# A nanobody against a DUF11 domain

A leucine flanked by a proline and a glutamate marks this site, on a loop of a DUF11 domain-containing protein from Balneolaceae. The binder is a 126-residue nanobody, numbered sequentially rather than by an antibody scheme.

Target sequence: MKHLFFLTVLLLSSAAVVTAQDAAVSSELKAYLITVDENGNENATEVTEVEPGQTIEYRLTYQNNLPEGISDLTPILPIPLEMIYQEGSADPEVSKVSLTQNEQDFQEIPITREVTLQNGEVEEQVVPASEYRRLQWVIPSLQSGESITLSARAKVIEN

Starting nanobody: QVQLQESGGGLVAAGGSLRLSCAASGNIPSFNEMGWYRQAPGKERELVASITEYGLAFYADSVKGRFTISRDNAKNTVYLAMASLKPEDTAVYYCAAEADDGDGESPPDPRGYNYWGQGTQVTVSS

Backbone model:
Amino acid sequence: MKHLFFLTVLLLSSAAVVTAQDAAVSSELKAYLITVDENGNENATEVTEVEPGQTIEYRLTYQNNLPEGISDLTPILPIPLEMIYQEGSADPEVSKVSLTQNEQDFQEIPITREVTLQNGEVEEQVVPASEYRRLQWVIPSLQSGESITLSARAKVIEN
Amino acid sequence: QVQLQESGGGLVAAGGSLRLSCAASGNIPSFNEMGWYRQAPGKERELVASITEYGLAFYADSVKGRFTISRDNAKNTVYLAMASLKPEDTAVYYCAAEADDGDGESPPDPRGYNYWGQGTQVTVSS
């Protein structure tokens, strides 16, 4: 009787060890419609659908649920295909971005590339924010129980 | 290898309803965006609706208020509920998804979708 019950408890203990790992750092991404009232004040309203020309602010919240601190947290915000990143809007400032043609290659801004003009001359041009596909932050540390919220804005493309 | 598989297409009378489903199978990445495109004969493929992994939806003007996109991330499945169907909704409907593949096959179209289904026919009779 006790021997059989002890074996059942050991199996339950093994299952319990697996359950904790995915809750260690929680994240939440929300989208807010930004509007300006008649006094020039901005208002933010959480939304689930959007329309062309709207400005959307993303708020990404990370919480460290571990009993210890974590270092070098690297959040990534994908910009939806229907939107263009609003340059300078990230808070805190983004560390790196990736571009349409190389979405895995994160580079510090400003990004430049060589363009061959029609007369054959080569010019360095700054890559516009409309080509940014992913934003990346580096958060040096997040203490036990601490939360951080990152934000950035994008505009829904008119078509 | 990832495969997108549409279902729920068919023939329906004007004013009727259909529900399309698209399930991903194989070595599935995390999809940033899933959606539905359609192509009528002689026309270019157009966006119908798309939805991000956190539930933000985009709709073409022609379907707004009649169609509803949703997704179940646990099942890697996207749905299109179509109501008040019109003959002009007749088309092949394609499921599409966008993911970061690491070594990523760049899409030939700058729209950015890199996974596509085979399509399902929807025919709305007058």

All structures are computed, and every change in binding reflects a model's assessment of the interface rather than a measurement. Each candidate is built on and compared with the reference, the best design so far.

## Around the target's Leu81 and Glu82

The first candidate carries E98L in CDR3, where Glu98 rests on target Leu81, near the like charge of target Glu103. The mutant is classed as affinity-reducing in the prediction and is dropped. Leucine still touches Leu81, but the pose shifts and binder Phe58 leaves target Pro80 and Met83. Removing an apparent repulsion does not pay, perhaps because this spot suits a polar group.

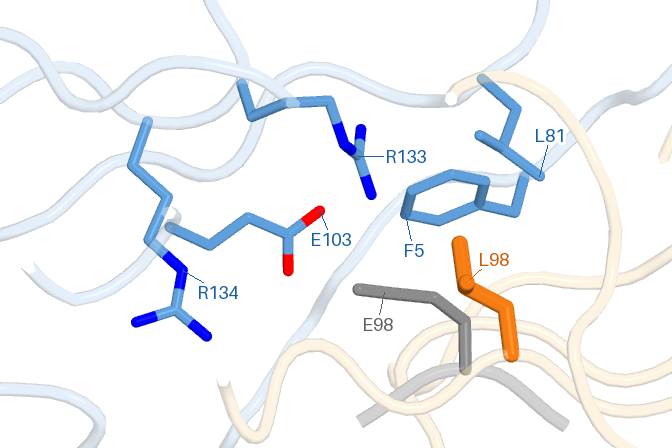
E98L with target Leu81, Glu103, Arg133 and Arg134, showing the old side chain in gray, the new in orange and target residues in blue. Here and below, any dashes link polar atoms that lie close in one sampled model; the text counts only contacts that most of the models share.

Next come E53I in CDR2 and G102P in CDR3, replacing residues with no steady target contact. For this variant, predicted affinity rises, and it becomes the reference. Ile53 makes no steady contact either, Pro102 grazes target Glu103, and binder Glu98 now meets target Gln101. Proline may stiffen the loop, but neither mutation can be credited alone.

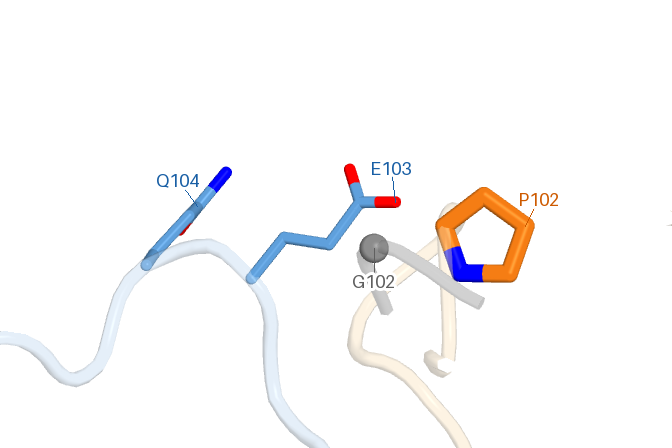
G102P with target Glu103 and Gln104.

S50V alters a CDR2 serine that hydrogen-bonds to target Glu82. It seems unfavorable to modelled binding and is discarded. Valine lies against Glu82, and the pose moves. A nonpolar side chain is probably a poor substitute for a hydroxyl beside this carboxylate.

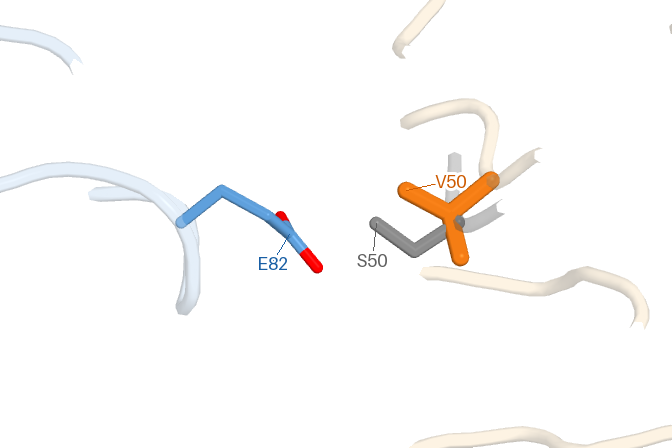
S50V with target Glu82.

S50G changes the same serine, together with G112D in CDR3, where the glycine's backbone hydrogen-bonds to target Gln101. The pair is predicted to be affinity-reducing, so the reference stands. Asp112 keeps the backbone bond, while Gly50 has no steady contact. The missing hydroxyl is a plausible cause, though this candidate cannot separate the mutations.

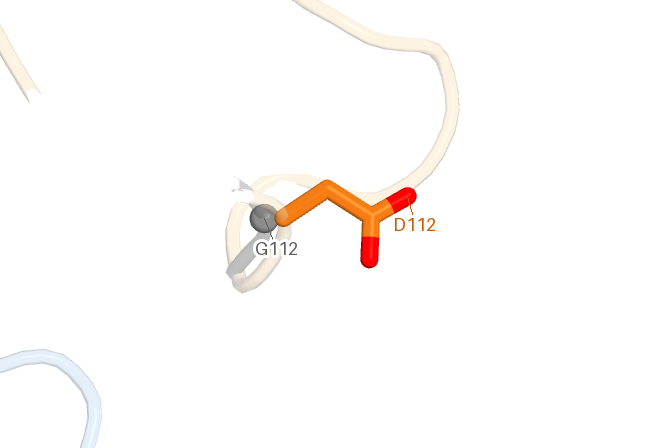
G112D, with no target residue close enough to draw.

## Along CDR2 and CDR3

Y59F and D100W arrive together. Binder Tyr59 lies against target Glu49, while binder Asp100 touches target Glu103 and forms a salt bridge with target Arg134. Computed affinity falls, and the pair is set aside. Phe59 keeps its contact. Trp100 spreads across target Gln101, Asn102, Glu103, Phe106 and Arg134 and hydrogen-bonds to Glu103, but cannot form the salt bridge.

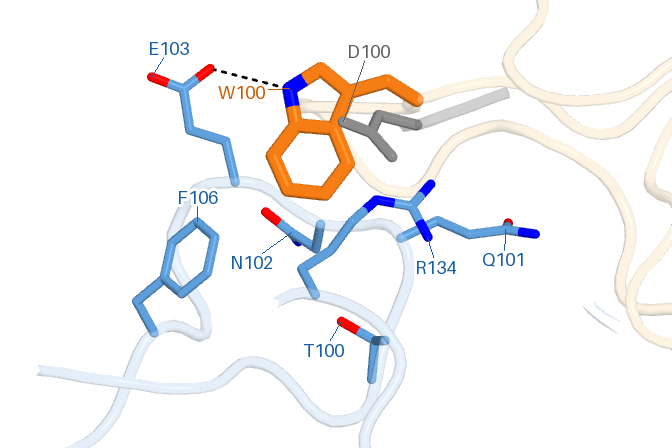
D100W with target Gln101, Asn102, Glu103, Phe106 and Arg134, the old binder laid onto the new pose.

Y59F alone takes only the hydroxyl from the ring beside target Glu49. It appears inconsequential for predicted binding and is not kept. The ring still meets Glu49, so the hydroxyl looks dispensable. This points to D100W in the previous loss, suggesting that charge pairing is worth more there than broad contact.

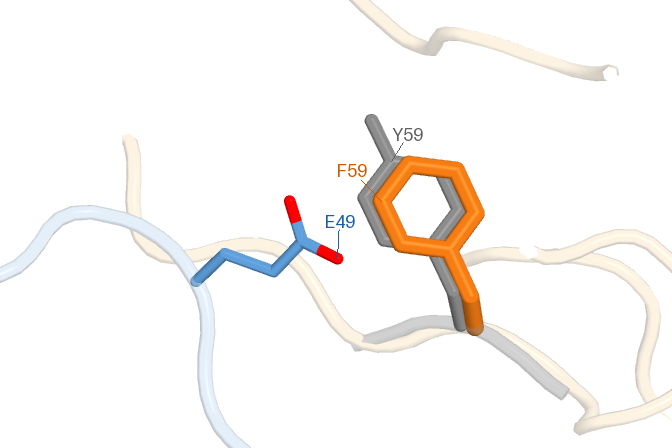
Y59F with target Glu49.

N114Y replaces a CDR3 asparagine that only brushes target Gln101. The model classes it as affinity-neutral, leaving the reference unchanged. Tyrosine finds no steady partner, and binder Arg111 loses its hydrogen bonds to the backbone of target Leu81, Met83 and Ser130. Those bonds may contribute little.

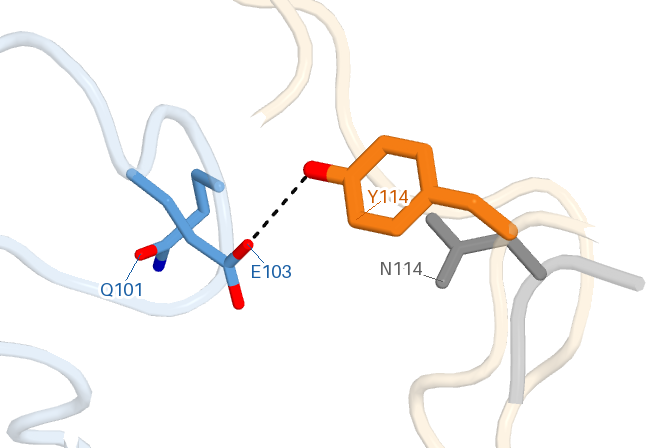
N114Y with target Gln101 and Glu103.

The next candidate combines A57D and D109Y. Binder Ala57 pairs backbone to backbone with target Thr48 and Val50, and the backbone of binder Asp109 bonds to target Gln101. Predicted affinity falls sharply, and both are dropped. Asp57 retains the pairing but presses on target Glu49, while Tyr109 has no steady contact. Either the adjacent acids or the lost bond could be responsible.

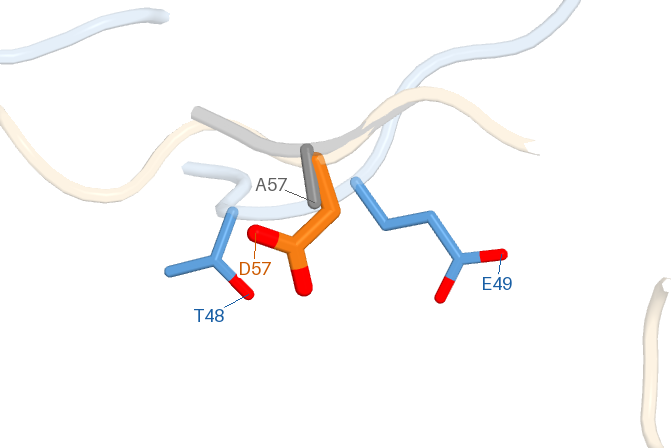
A57D with target Thr48 and Glu49.

T52S trims a methyl group from the CDR2 threonine resting on target Pro80. It seems strongly unfavorable to computed binding and is not retained. Serine has no steady hold on the target, and binder Phe58 slides from target Pro80 and Met83 toward target Pro52. The methyl probably completes a snug nonpolar fit against Pro80.

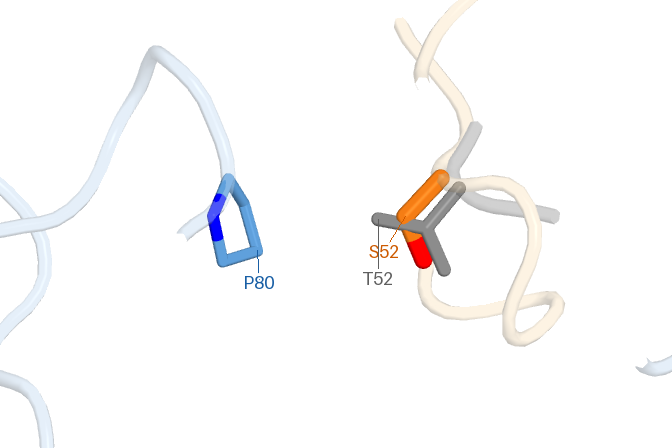
T52S with target Pro80.

A99V enlarges a CDR3 alanine that has only glancing contact with target Gln101. The mutant is predicted to be strongly affinity-reducing and goes no further. Valine grazes target Glu103, and binder Asn32 parts from target Pro78. These small changes hardly explain the loss; the branched side chain may disturb the loop's shape.

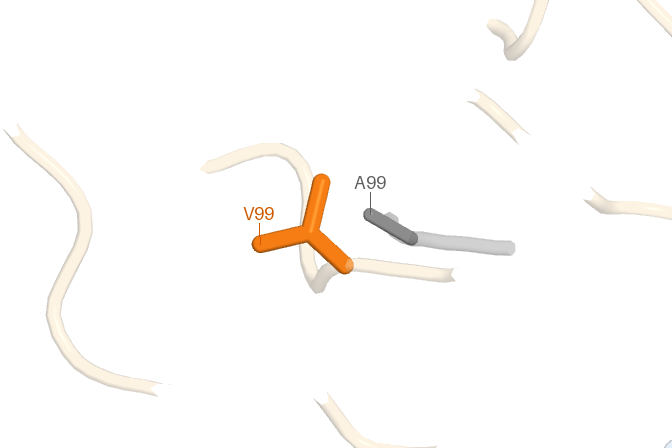
A99V, with no target residue near enough to show.

## CDR3 and CDR1 facing the target's loops

G112E places an acid at the binder glycine whose backbone bonds to target Gln101. For this variant, modelled affinity rises, making it the new reference. Glu112 only skims target Leu81 and Gln101, but binder Leu47 now touches target Glu82 and binder Tyr113 hydrogen-bonds to it. The benefit may be indirect, through the way CDR3 settles. Binder Phe58 slides as it does with T52S, so that movement need not be harmful.

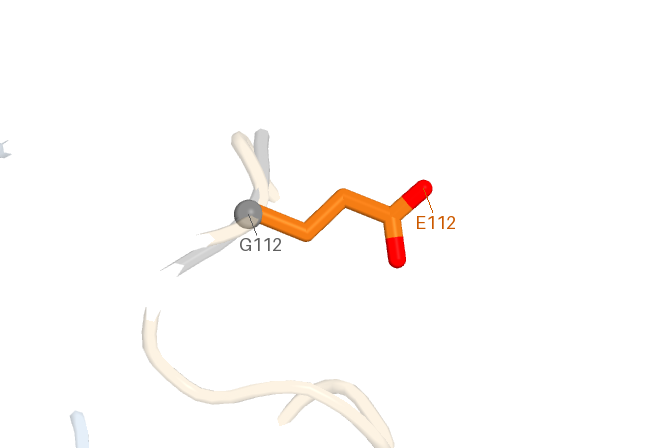
G112E, with no target residue within drawing range.

E33Y changes a CDR1 glutamate that rests on target Pro80 and hydrogen-bonds to the backbone of target Leu81, close to the like charge of target Glu82. It appears highly unfavorable to predicted binding, and the reference stays. The model finds no reliable pose, so new contacts cannot be read. The ring may be too bulky here, or unable to reproduce the backbone bond.

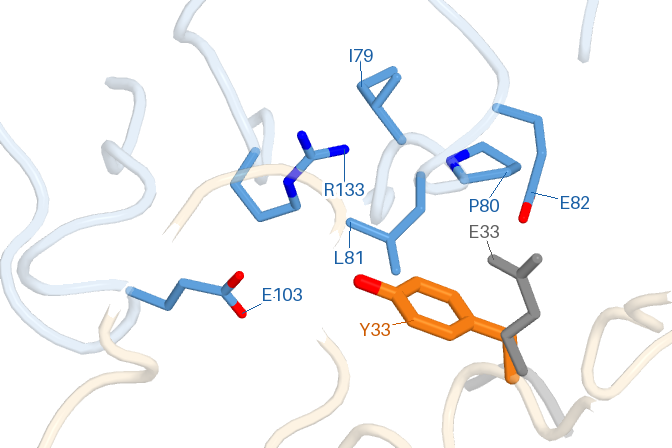
E33Y with target Pro80, Leu81 and Glu82.

P107I replaces a CDR3 proline lying against target Gln101. Its predicted class is affinity-neutral, and it is not adopted. Isoleucine makes the same contact, and binder Phe58 returns to target Pro80 and Met83. Either nonpolar side chain seems adequate.

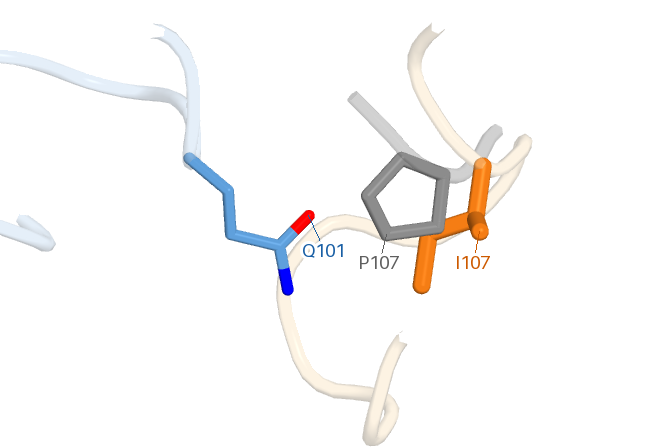
P107I with target Gln101.

Y113P replaces the CDR3 tyrosine that sits on target Leu81 and hydrogen-bonds to target Glu82. Computed affinity rises, and this candidate becomes the reference. Proline keeps the Leu81 contact without the hydrogen bond. Binder Phe58 regains target Pro80 and Met83, and binder Lys64 adds a salt bridge to target Glu49. A compact, rigid residue may seat the whole interface better.

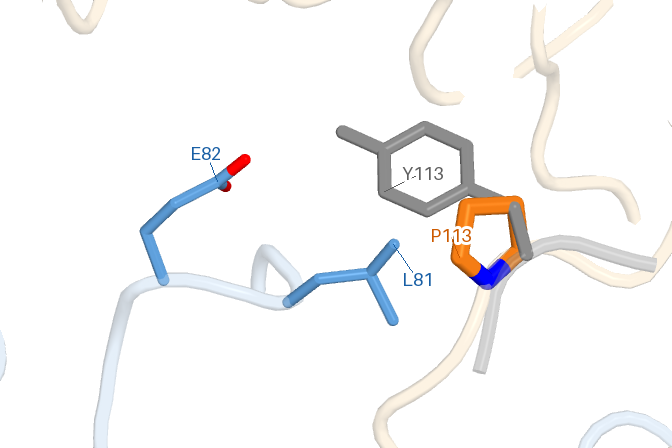
Y113P with target Leu81 and Glu82.

E112D shortens the binder acid that lightly touches target Leu81 and Gln101. It seems inconsequential for modelled binding, so Glu112 stays. Aspartate makes the same faint contacts, suggesting that length matters little. That tolerance also makes S50G the likelier cause of the earlier loss with S50G and G112D, although the background differs.

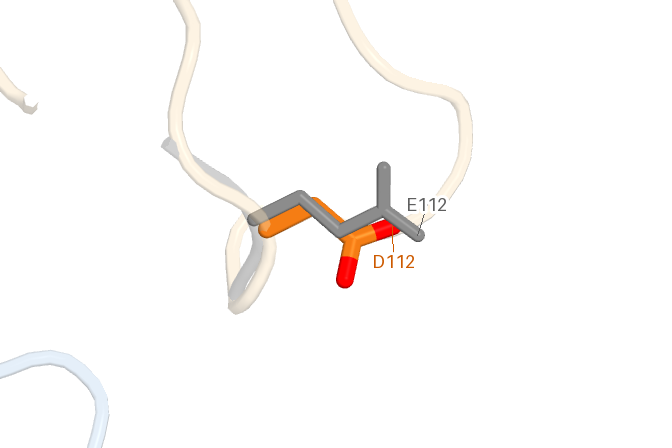
E112D, with no target residue close enough to appear.

P102R puts a positive charge at the binder proline skirting target Glu103 and Gln104. The mutant is predicted to be affinity-neutral and is not carried forward. Arginine remains just as peripheral and forms no salt bridge. Binder Asp101 gains a backbone bond to Glu103 while several CDR3 bonds to target Gln101 and Asn102 disappear, changes that may cancel. Proline is apparently not essential here.

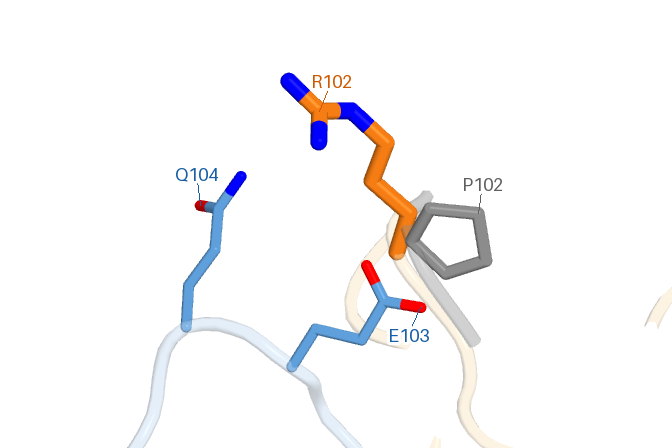
P102R with target Glu103 and Gln104.

## The interface as a whole

The best design carries E53I, G102P, G112E and Y113P. Its predicted binding is far better than that of the starting nanobody, and its interface is modelled with confidence.

Final nanobody: QVQLQESGGGLVAAGGSLRLSCAASGNIPSFNEMGWYRQAPGKERELVASITIYGLAFYADSVKGRFTISRDNAKNTVYLAMASLKPEDTAVYYCAAEADDPDGESPPDPREPNYWGQGTQVTVSS

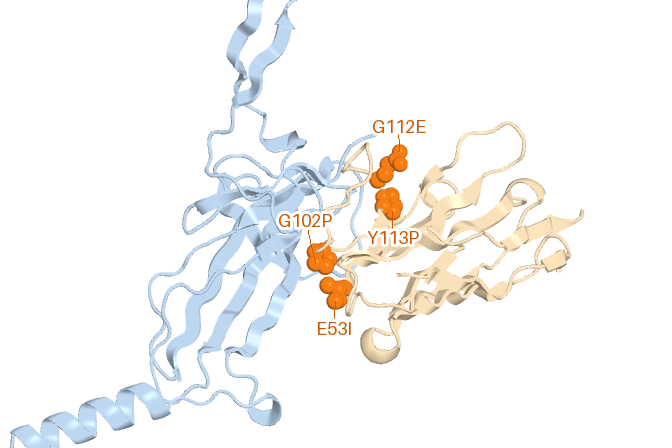
The final complex, with the target in pale blue, the binder in pale orange and side chains that differ from the start as orange spheres.

The predictions favor a close fit around the target's Pro80, Leu81 and Glu82. On the binder, that means threonine at 52 against Pro80, glutamate at 33 bonding to the Leu81 backbone, proline at 113 against Leu81, and a serine hydroxyl at 50 for Glu82. Binder Leu56 and Phe58 supply broad nonpolar contact around target Val50, and binder Ala57 pairs with the neighboring backbone. Those contacts come from the modelled structure, as none of these positions is mutated alone.

In CDR3, the predictions favor acids at 98 and 100, both paired with target Arg134 in the final model, a small residue at 99, and an acid of either length at 112. Binder positions 59, 102, 107 and 114 tolerate the substitutions tried. The changes to avoid are losing the hydroxyl at 50 or the methyl at 52, adding bulk at 99, combining A57D with D109Y, and trading the acids at 33, 98 or 100 for hydrophobic residues merely because a like charge lies nearby.